Interface substitutions in a nanobody designed against a DUF3800 domain protein

Target, a DUF3800 domain-containing protein from Bacteroidota: MLDFYLLDDDENAPGYPEETGINIIGSIDFETFERLKAKRIIPERFDYHSDFRWDKVLIQQIRNNIQEHMLNDSDVGPLLQLLDIAKAHGSGLMAFAD

Starting nanobody (VHH): EVQLVESGGGLVQAGGSLRLSCAASGRLTSSSKIGWFRQAPGKERTFVARISWDGGNTYYADSVKGRFTISRDNAKNTVYLQMNSLKPEDTAIYYCAARVELADGQYKTYWGQGTQVTVSS

Folding the sequences together gives this model.
Amino acid sequence: MLDFYLLDDDENAPGYPEETGINIIGSIDFETFERLKAKRIIPERFDYHSDFRWDKVLIQQIRNNIQEHMLNDSDVGPLLQLLDIAKAHGSGLMAFAD
Amino acid sequence: EVQLVESGGGLVQAGGSLRLSCAASGRLTSSSKIGWFRQAPGKERTFVARISWDGGNTYYADSVKGRFTISRDNAKNTVYLQMNSLKPEDTAIYYCAARVELADGQYKTYWGQGTQVTVSS
């Protein structure tokens, strides 16, 4: 599973998940992540097997991509929940691959 | 690309000390984080310590706090792990890892091949 954490745009990304404590806000499995990339909702440059961060600008881009692909897609639910949590906190996201 | 070479492992008596070195080849960025992990026989690899390449900020696993010190020498592109008050449970292969930012908030972790540390009672 790819595990997501809140990360403010002004903060340096933590090096390893051990530094963040137990504050996973959600996870996306491989098949869902790859289908979201195939649908061009998640940009192709992000690798499920790598660590990455999404700042607030990119989060808004991904939201726009969802809007363009209709909200009734069952793959979108887990992703949209993560984006909603980030928006509610005025924050970006950090992803750690395992 | 970054390559990491660990050195300084060996056999040591309980209560003794060792200093591990991790020499990096390639460019580390100011946002890079370099750390040590260890893997005991039959167990999963676990986090030991890490240092930020810029600013020297450190973080330690609870099991090594007060006994191990991580440090860096940016001129030599090298990270050190000073291990004091060694215990038999510190016996493991120690791996150096560098998490490097590539572009656009994307990271890659490079791993060394490991160095054996054996602590005898």

The target site comprises a loop spanning Ala13 to Tyr16, helical Glu18 and Glu19, loop residues Arg45 and Phe46, and strand residues including Asp51 to Arg53 and Met94. The nanobody engages it through all three CDRs and framework residues Phe37 and Phe47. Numbering is sequential along each chain and follows no antibody scheme.

All complexes are modeled, and all binding outcomes are predictions drawn from them, not measurements. Each mutant is built on and compared with the incumbent, the best design so far.

1. Y59R with R99W is predicted to leave affinity far lower. In the incumbent, binder Tyr59 hydrogen-bonds to the backbone of target Glu18, and binder Arg99 to that of target Ala13, Pro14 and Gly15. Tryptophan is unlikely to reproduce that network, but the mutant has no reliable pose and neither substitution can be singled out.

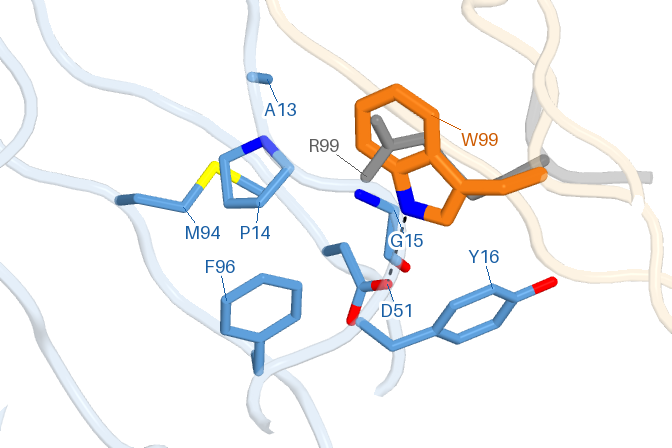
R99W, with the old side chain in gray, the new in orange, and target residues including Ala13 to Tyr16 in blue. These views use one predicted model apiece and draw its polar contacts as dashes; only those that persist from model to model count as bonds in the text.

2. Relative to the incumbent, K33N with G105Q greatly weakens the modeled association. Binder Lys33 lies against target Pro14 and Gly15, while binder Gly105 forms a main-chain hydrogen bond with target Arg53. Replacing glycine may strain CDR3, although the mutant's placement is too uncertain to tell.

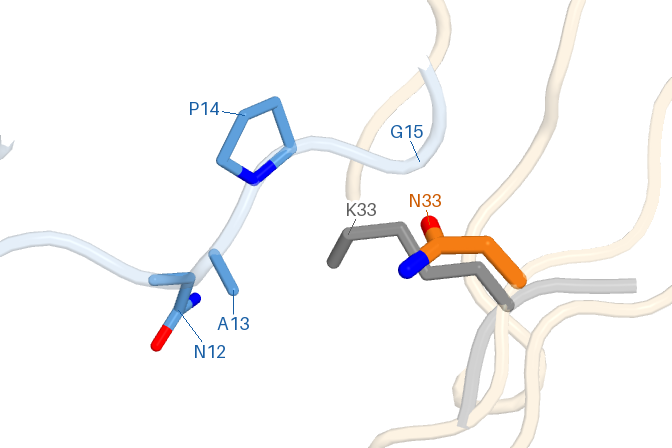
K33N beside target Asn12 to Gly15.

3. In models of the complex, the K33T mutant binds less favorably than the incumbent. Its contacts are unresolved. Short, β-branched threonine may cover target Pro14 and Gly15 less well than the long aliphatic stem of lysine.

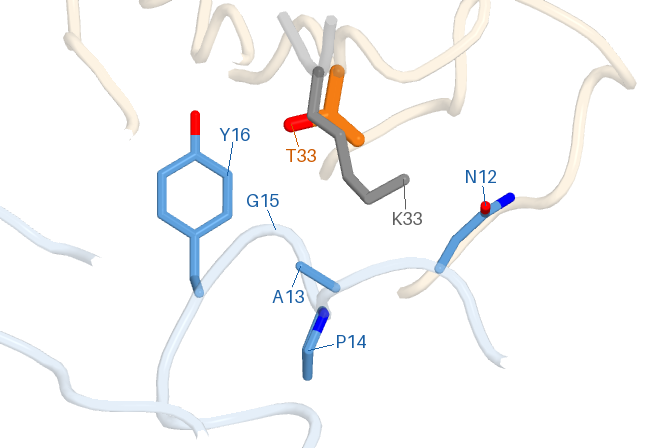
K33T with target Asn12 to Tyr16.

4. It would seem from the models that K33L with R99K leaves affinity higher. In CDR1, Leu33 keeps only the contact with target Gly15. In CDR3, Lys99 gives up hydrogen bonds to target Ala13 and Pro14, retains the one to Gly15, and gains a salt bridge with Asp51. Binder Gln106 also loses its packing against target Arg45. The new charge pair plausibly outweighs these losses, though its effect is not isolated. Both substitutions are carried forward.

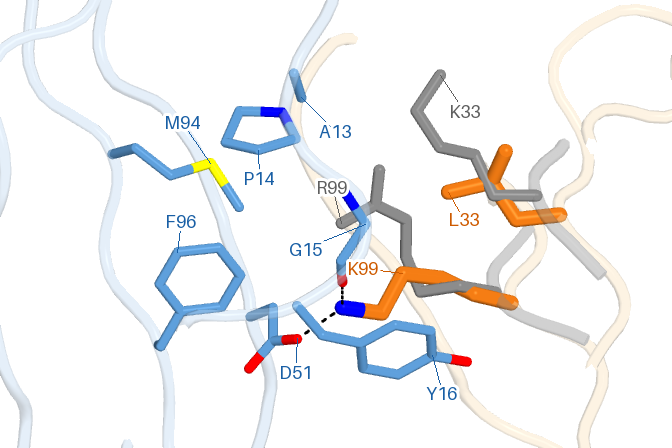
R99K and K33L near target Gly15, Tyr16 and Asp51.

5. Together, R50F, Y59F, K99L and Y107S sharply weaken the predicted association. No dependable pose emerges. The substitutions remove the charges that pair with target Glu19 and Asp51, along with the binder ring that rests against target Phe52, Arg53 and Met94, so several causes are possible.

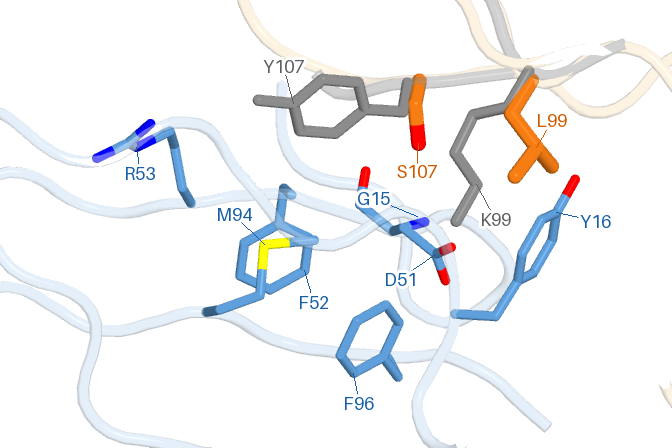
Y107S and K99L, overlaid on the incumbent's pose, near target Asp51 to Arg53 and Met94.

6. In the modeled complex, the mutant carrying Y59R, K99R, G105K and Y107F binds far less favorably. Its position is uncertain. Although K99R and Y107F are conservative, both alter residues that contact target Asp51, and G105K puts a positive charge near target Arg53. Their separate effects are unknown.

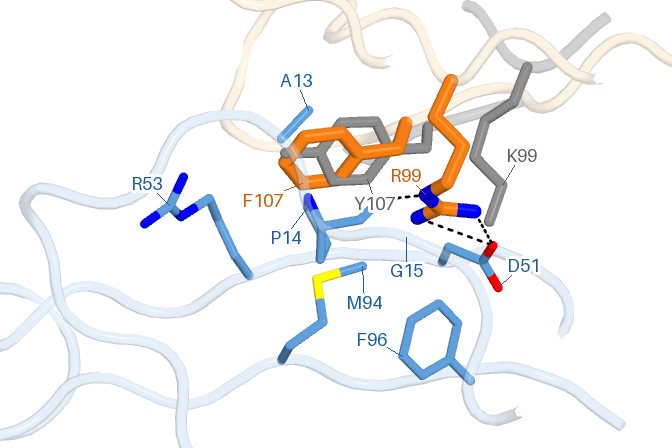
Y107F and K99R with target Ala13, Asp51, Arg53 and Met94.

7. R50Y appears to leave computed affinity lower. In CDR2, Arg50 forms a salt bridge with target Glu19. Tyrosine offers a hydrogen bond instead and adds contact with target Gly15, but binder Phe47 loses target Glu18 and binder Lys99 loses target Tyr16. The ring probably costs neighboring packing as well as the charge pair.

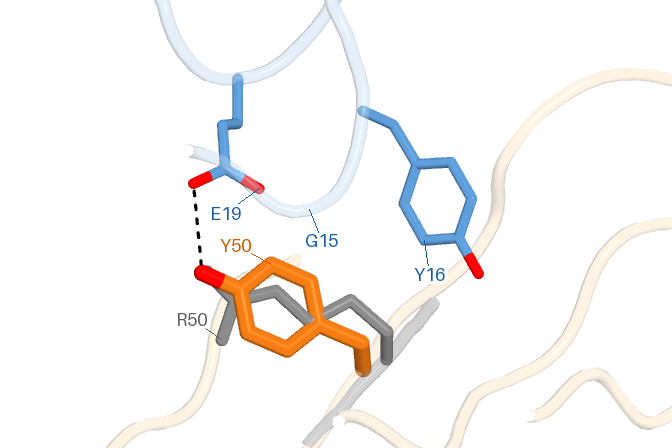
R50Y beside target Gly15, Tyr16 and Glu19.

8. Relative to the incumbent, R50K greatly weakens the predicted association. Lysine preserves the charge, yet the mutant cannot be placed with confidence. The reach and flat, multidentate guanidinium group of arginine may be what suits target Tyr16 and Glu19.

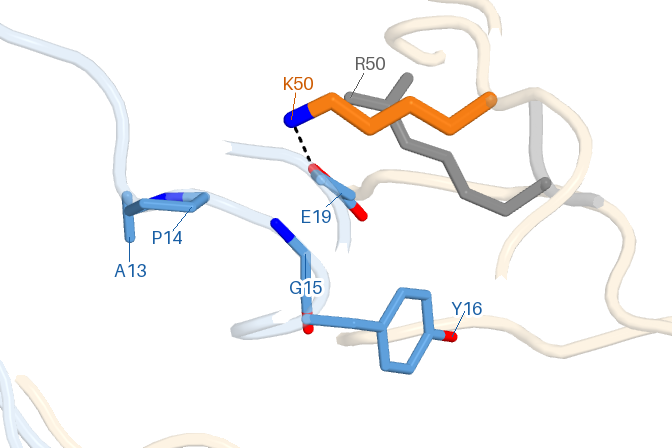
R50K near target Tyr16 and Glu19.

9. As modeled, the mutant with K99A and G105D binds much less favorably. Its pose is unresolved, but alanine cannot supply the lysine's bonds to target Gly15 and Asp51. Aspartate also replaces a flexible glycine where CDR3 pairs with the target strand, and either change could be responsible.

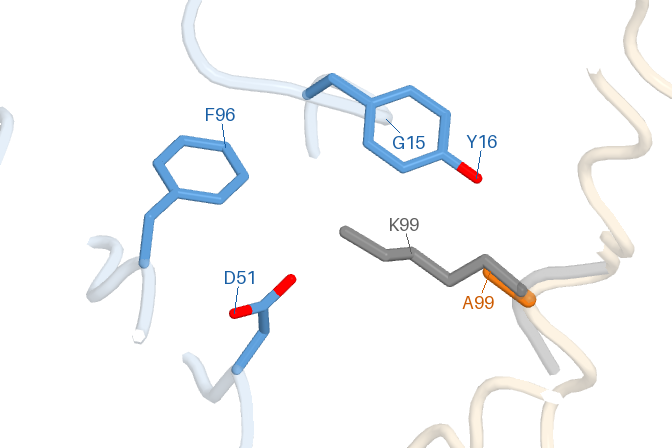
K99A, overlaid on the incumbent's pose, with target Gly15, Tyr16 and Asp51.

10. R50K with K99N is expected to leave affinity far lower. The binder partners of target Glu19 and Asp51 both change, and no reliable arrangement results. Because R50K alone is already very costly, this says little about asparagine.

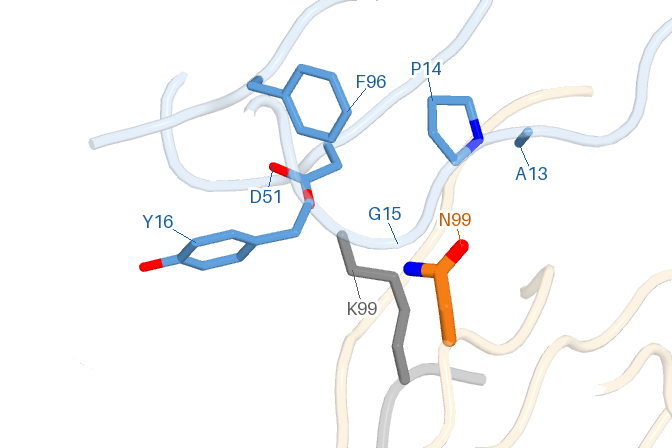
K99N near target Gly15, Tyr16 and Asp51.

11. Compared with the incumbent, R50S weakens the modeled association. Serine still touches target Tyr16 and hydrogen-bonds to Glu19, but loses the salt bridge and packing with that glutamate, a likely source of the penalty. The contacts do not explain why neutral serine and tyrosine fare better than lysine.

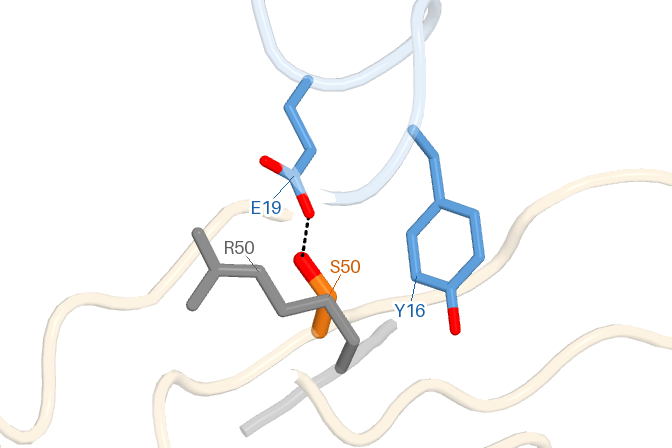
R50S with target Tyr16 and Glu19.

12. In models of the complex, the mutant combining R50K, Y59L, K99R and G105S binds far less favorably. The original residues contact target Glu18, Glu19, Asp51 and Arg53, among others, while their replacements cannot be placed reliably. R50K could by itself account for the result.

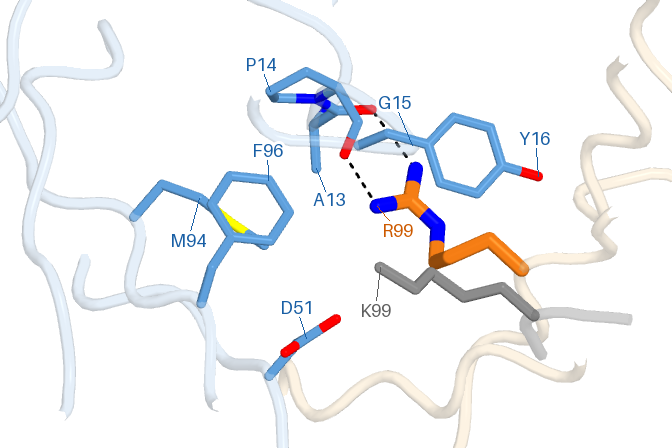
K99R beside target Ala13 to Tyr16 and Asp51.

13. It would seem that Y107W leaves predicted affinity higher. Like tyrosine, this CDR3 tryptophan nestles against target Ala13, Asp51, Phe52, Arg53 and Met94 and makes a main-chain hydrogen bond with Asp51. With its partners unchanged, the larger indole presumably fills the same space more fully. Binder Arg50 loses packing against target Glu19 but keeps the salt bridge. Trp107 joins the incumbent.

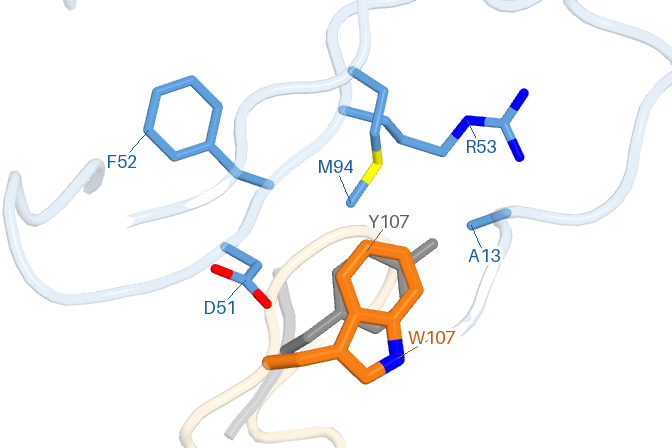
Y107W among target Ala13, Asp51 to Arg53, and Met94.

14. Relative to the incumbent, Y59F does not appreciably alter the computed association. This CDR2 residue loses its hydrogen bond to the target Glu18 backbone while its ring stays against Glu19, suggesting that the hydroxyl contributes little. The incumbent keeps Tyr59.

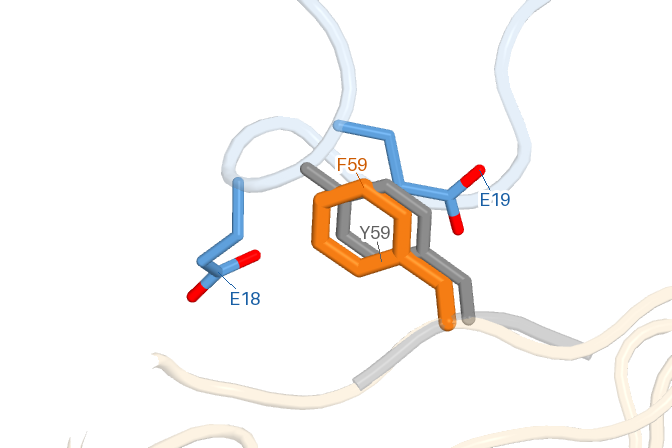
Y59F beside target Glu18 and Glu19.

15. In the modeled complex, the mutant with I34L, D54G, Q106I and T109Q binds more favorably. Binder Gln106 hydrogen-bonds to the target Arg45 backbone and touches Phe46 and Phe52, whereas isoleucine lays a nonpolar surface against Arg45 and Phe46. Binder Thr109 only grazes target Tyr16, but the longer glutamine packs against it and adds a hydrogen bond. Binder positions 34 and 54 make no persistent target contact before or after, and Lys99 loses packing with target Asp51 while keeping its salt bridge. The CDR3 changes offer a plausible explanation, but none is tested alone. All four are carried forward.

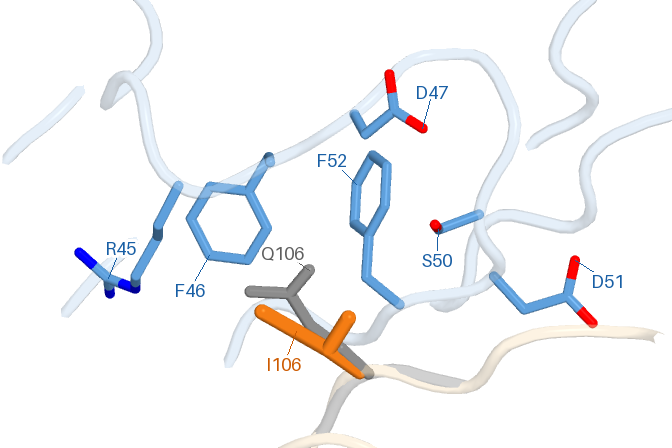
Q106I near target Arg45, Phe46 and Phe52.

16. Y59R, A97M, K99L and I106L together are predicted to leave affinity far lower. The mutant has no trustworthy pose. Binder Leu99 cannot form the salt bridge with target Asp51, and methionine may crowd target Tyr16, which binder Ala97 just brushes. The other substitutions may also contribute.

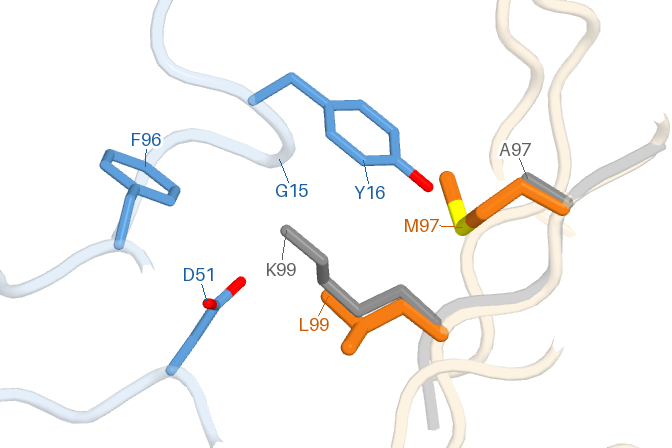
K99L and A97M, overlaid on the incumbent's pose, near target Tyr16 and Asp51.

17. Against the incumbent, L33R, R50V, K99N and I106V strongly weaken the modeled association. The new contacts are undetermined. Both salt-bridging side chains are gone, and an arginine introduced beside target Gly15 evidently does not compensate.

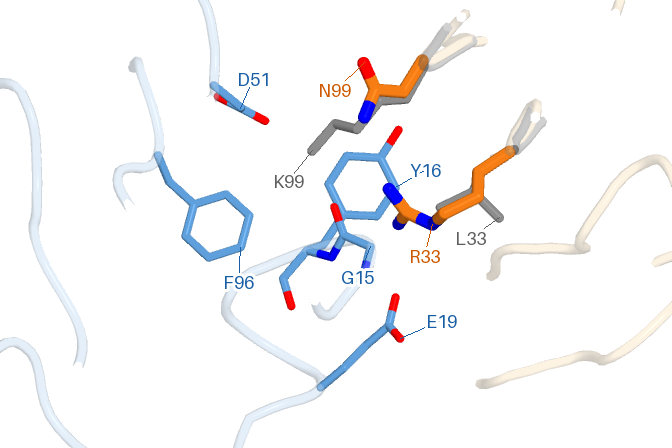
K99N and L33R, overlaid on the incumbent's pose, with target Gly15, Glu19 and Asp51.

18. As modeled, the K99M mutant binds far less favorably than the incumbent. It cannot be positioned reliably. Methionine approximates the shape of lysine but lacks its ammonium group, so this single substitution points to the importance of the bonds to target Asp51 and the Gly15 backbone.

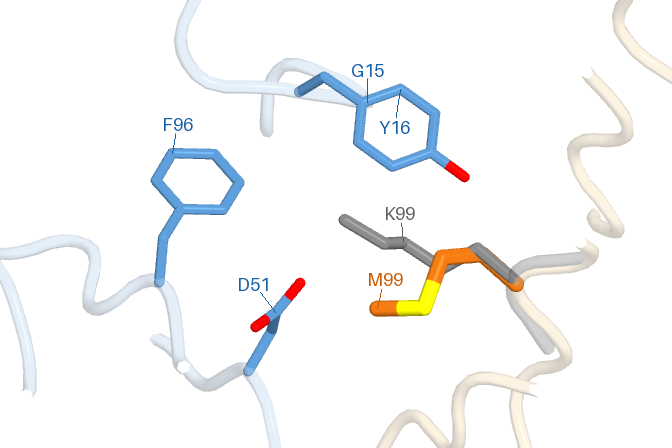
K99M, overlaid on the incumbent's pose, beside target Gly15, Tyr16 and Asp51.

19. Y59H appears to leave predicted affinity lower. Histidine stays against target Glu19 but loses both the hydrogen bond and the packing with Glu18. Since phenylalanine forgoes that bond without clear cost in an earlier incumbent, the smaller, more polar ring is the likelier cause.

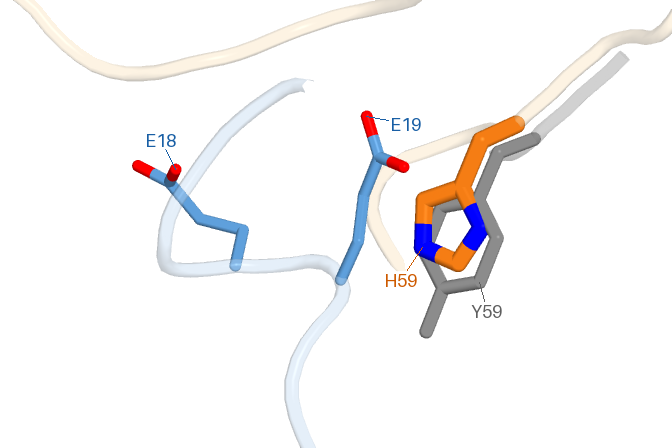
Y59H with target Glu18 and Glu19.

The best design overall is mutant 15, which carries K33L, I34L, D54G, R99K, Q106I, Y107W and T109Q. Its interface is modeled with confidence, and it is predicted to bind far better than the starting nanobody.

Final sequence: EVQLVESGGGLVQAGGSLRLSCAASGRLTSSSLLGWFRQAPGKERTFVARISWGGGNTYYADSVKGRFTISRDNAKNTVYLQMNSLKPEDTAIYYCAAKVELADGIWKQYWGQGTQVTVSS

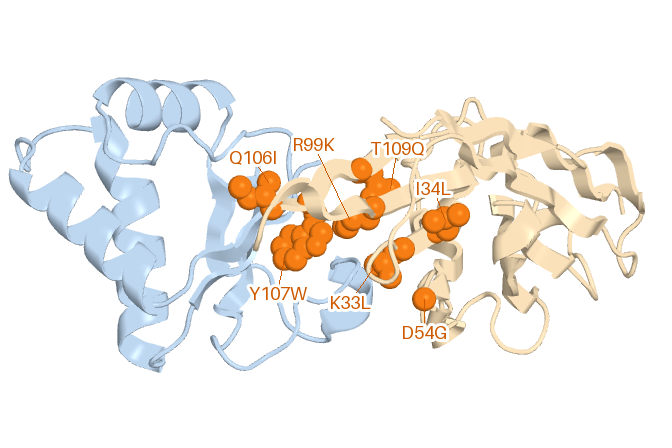
The final complex, with the target in pale blue, the binder in pale orange, and side chains that differ from the start as orange spheres.

The predictions favor a binder with two specific positive side chains: Arg50 facing target Glu19, and Lys99 reaching target Asp51 and the Gly15 backbone. Both also help enclose target Tyr16, together with binder Phe37, Phe47 and Gln109. Against the target strands, tryptophan is preferred to tyrosine at binder position 107, while position 59 accepts tyrosine or phenylalanine. Binder Leu33, Ile106 and Gln109 supply packing, with a hydrogen bond from the glutamine, but are supported only in combination with other changes.

The models disfavor replacing binder Arg50, even with lysine, removing the charge at position 99, and placing threonine at 33 or histidine at 59. Glycine is the cautious choice at 105, where the binder backbone pairs with target Arg53, although its replacements are never tested alone.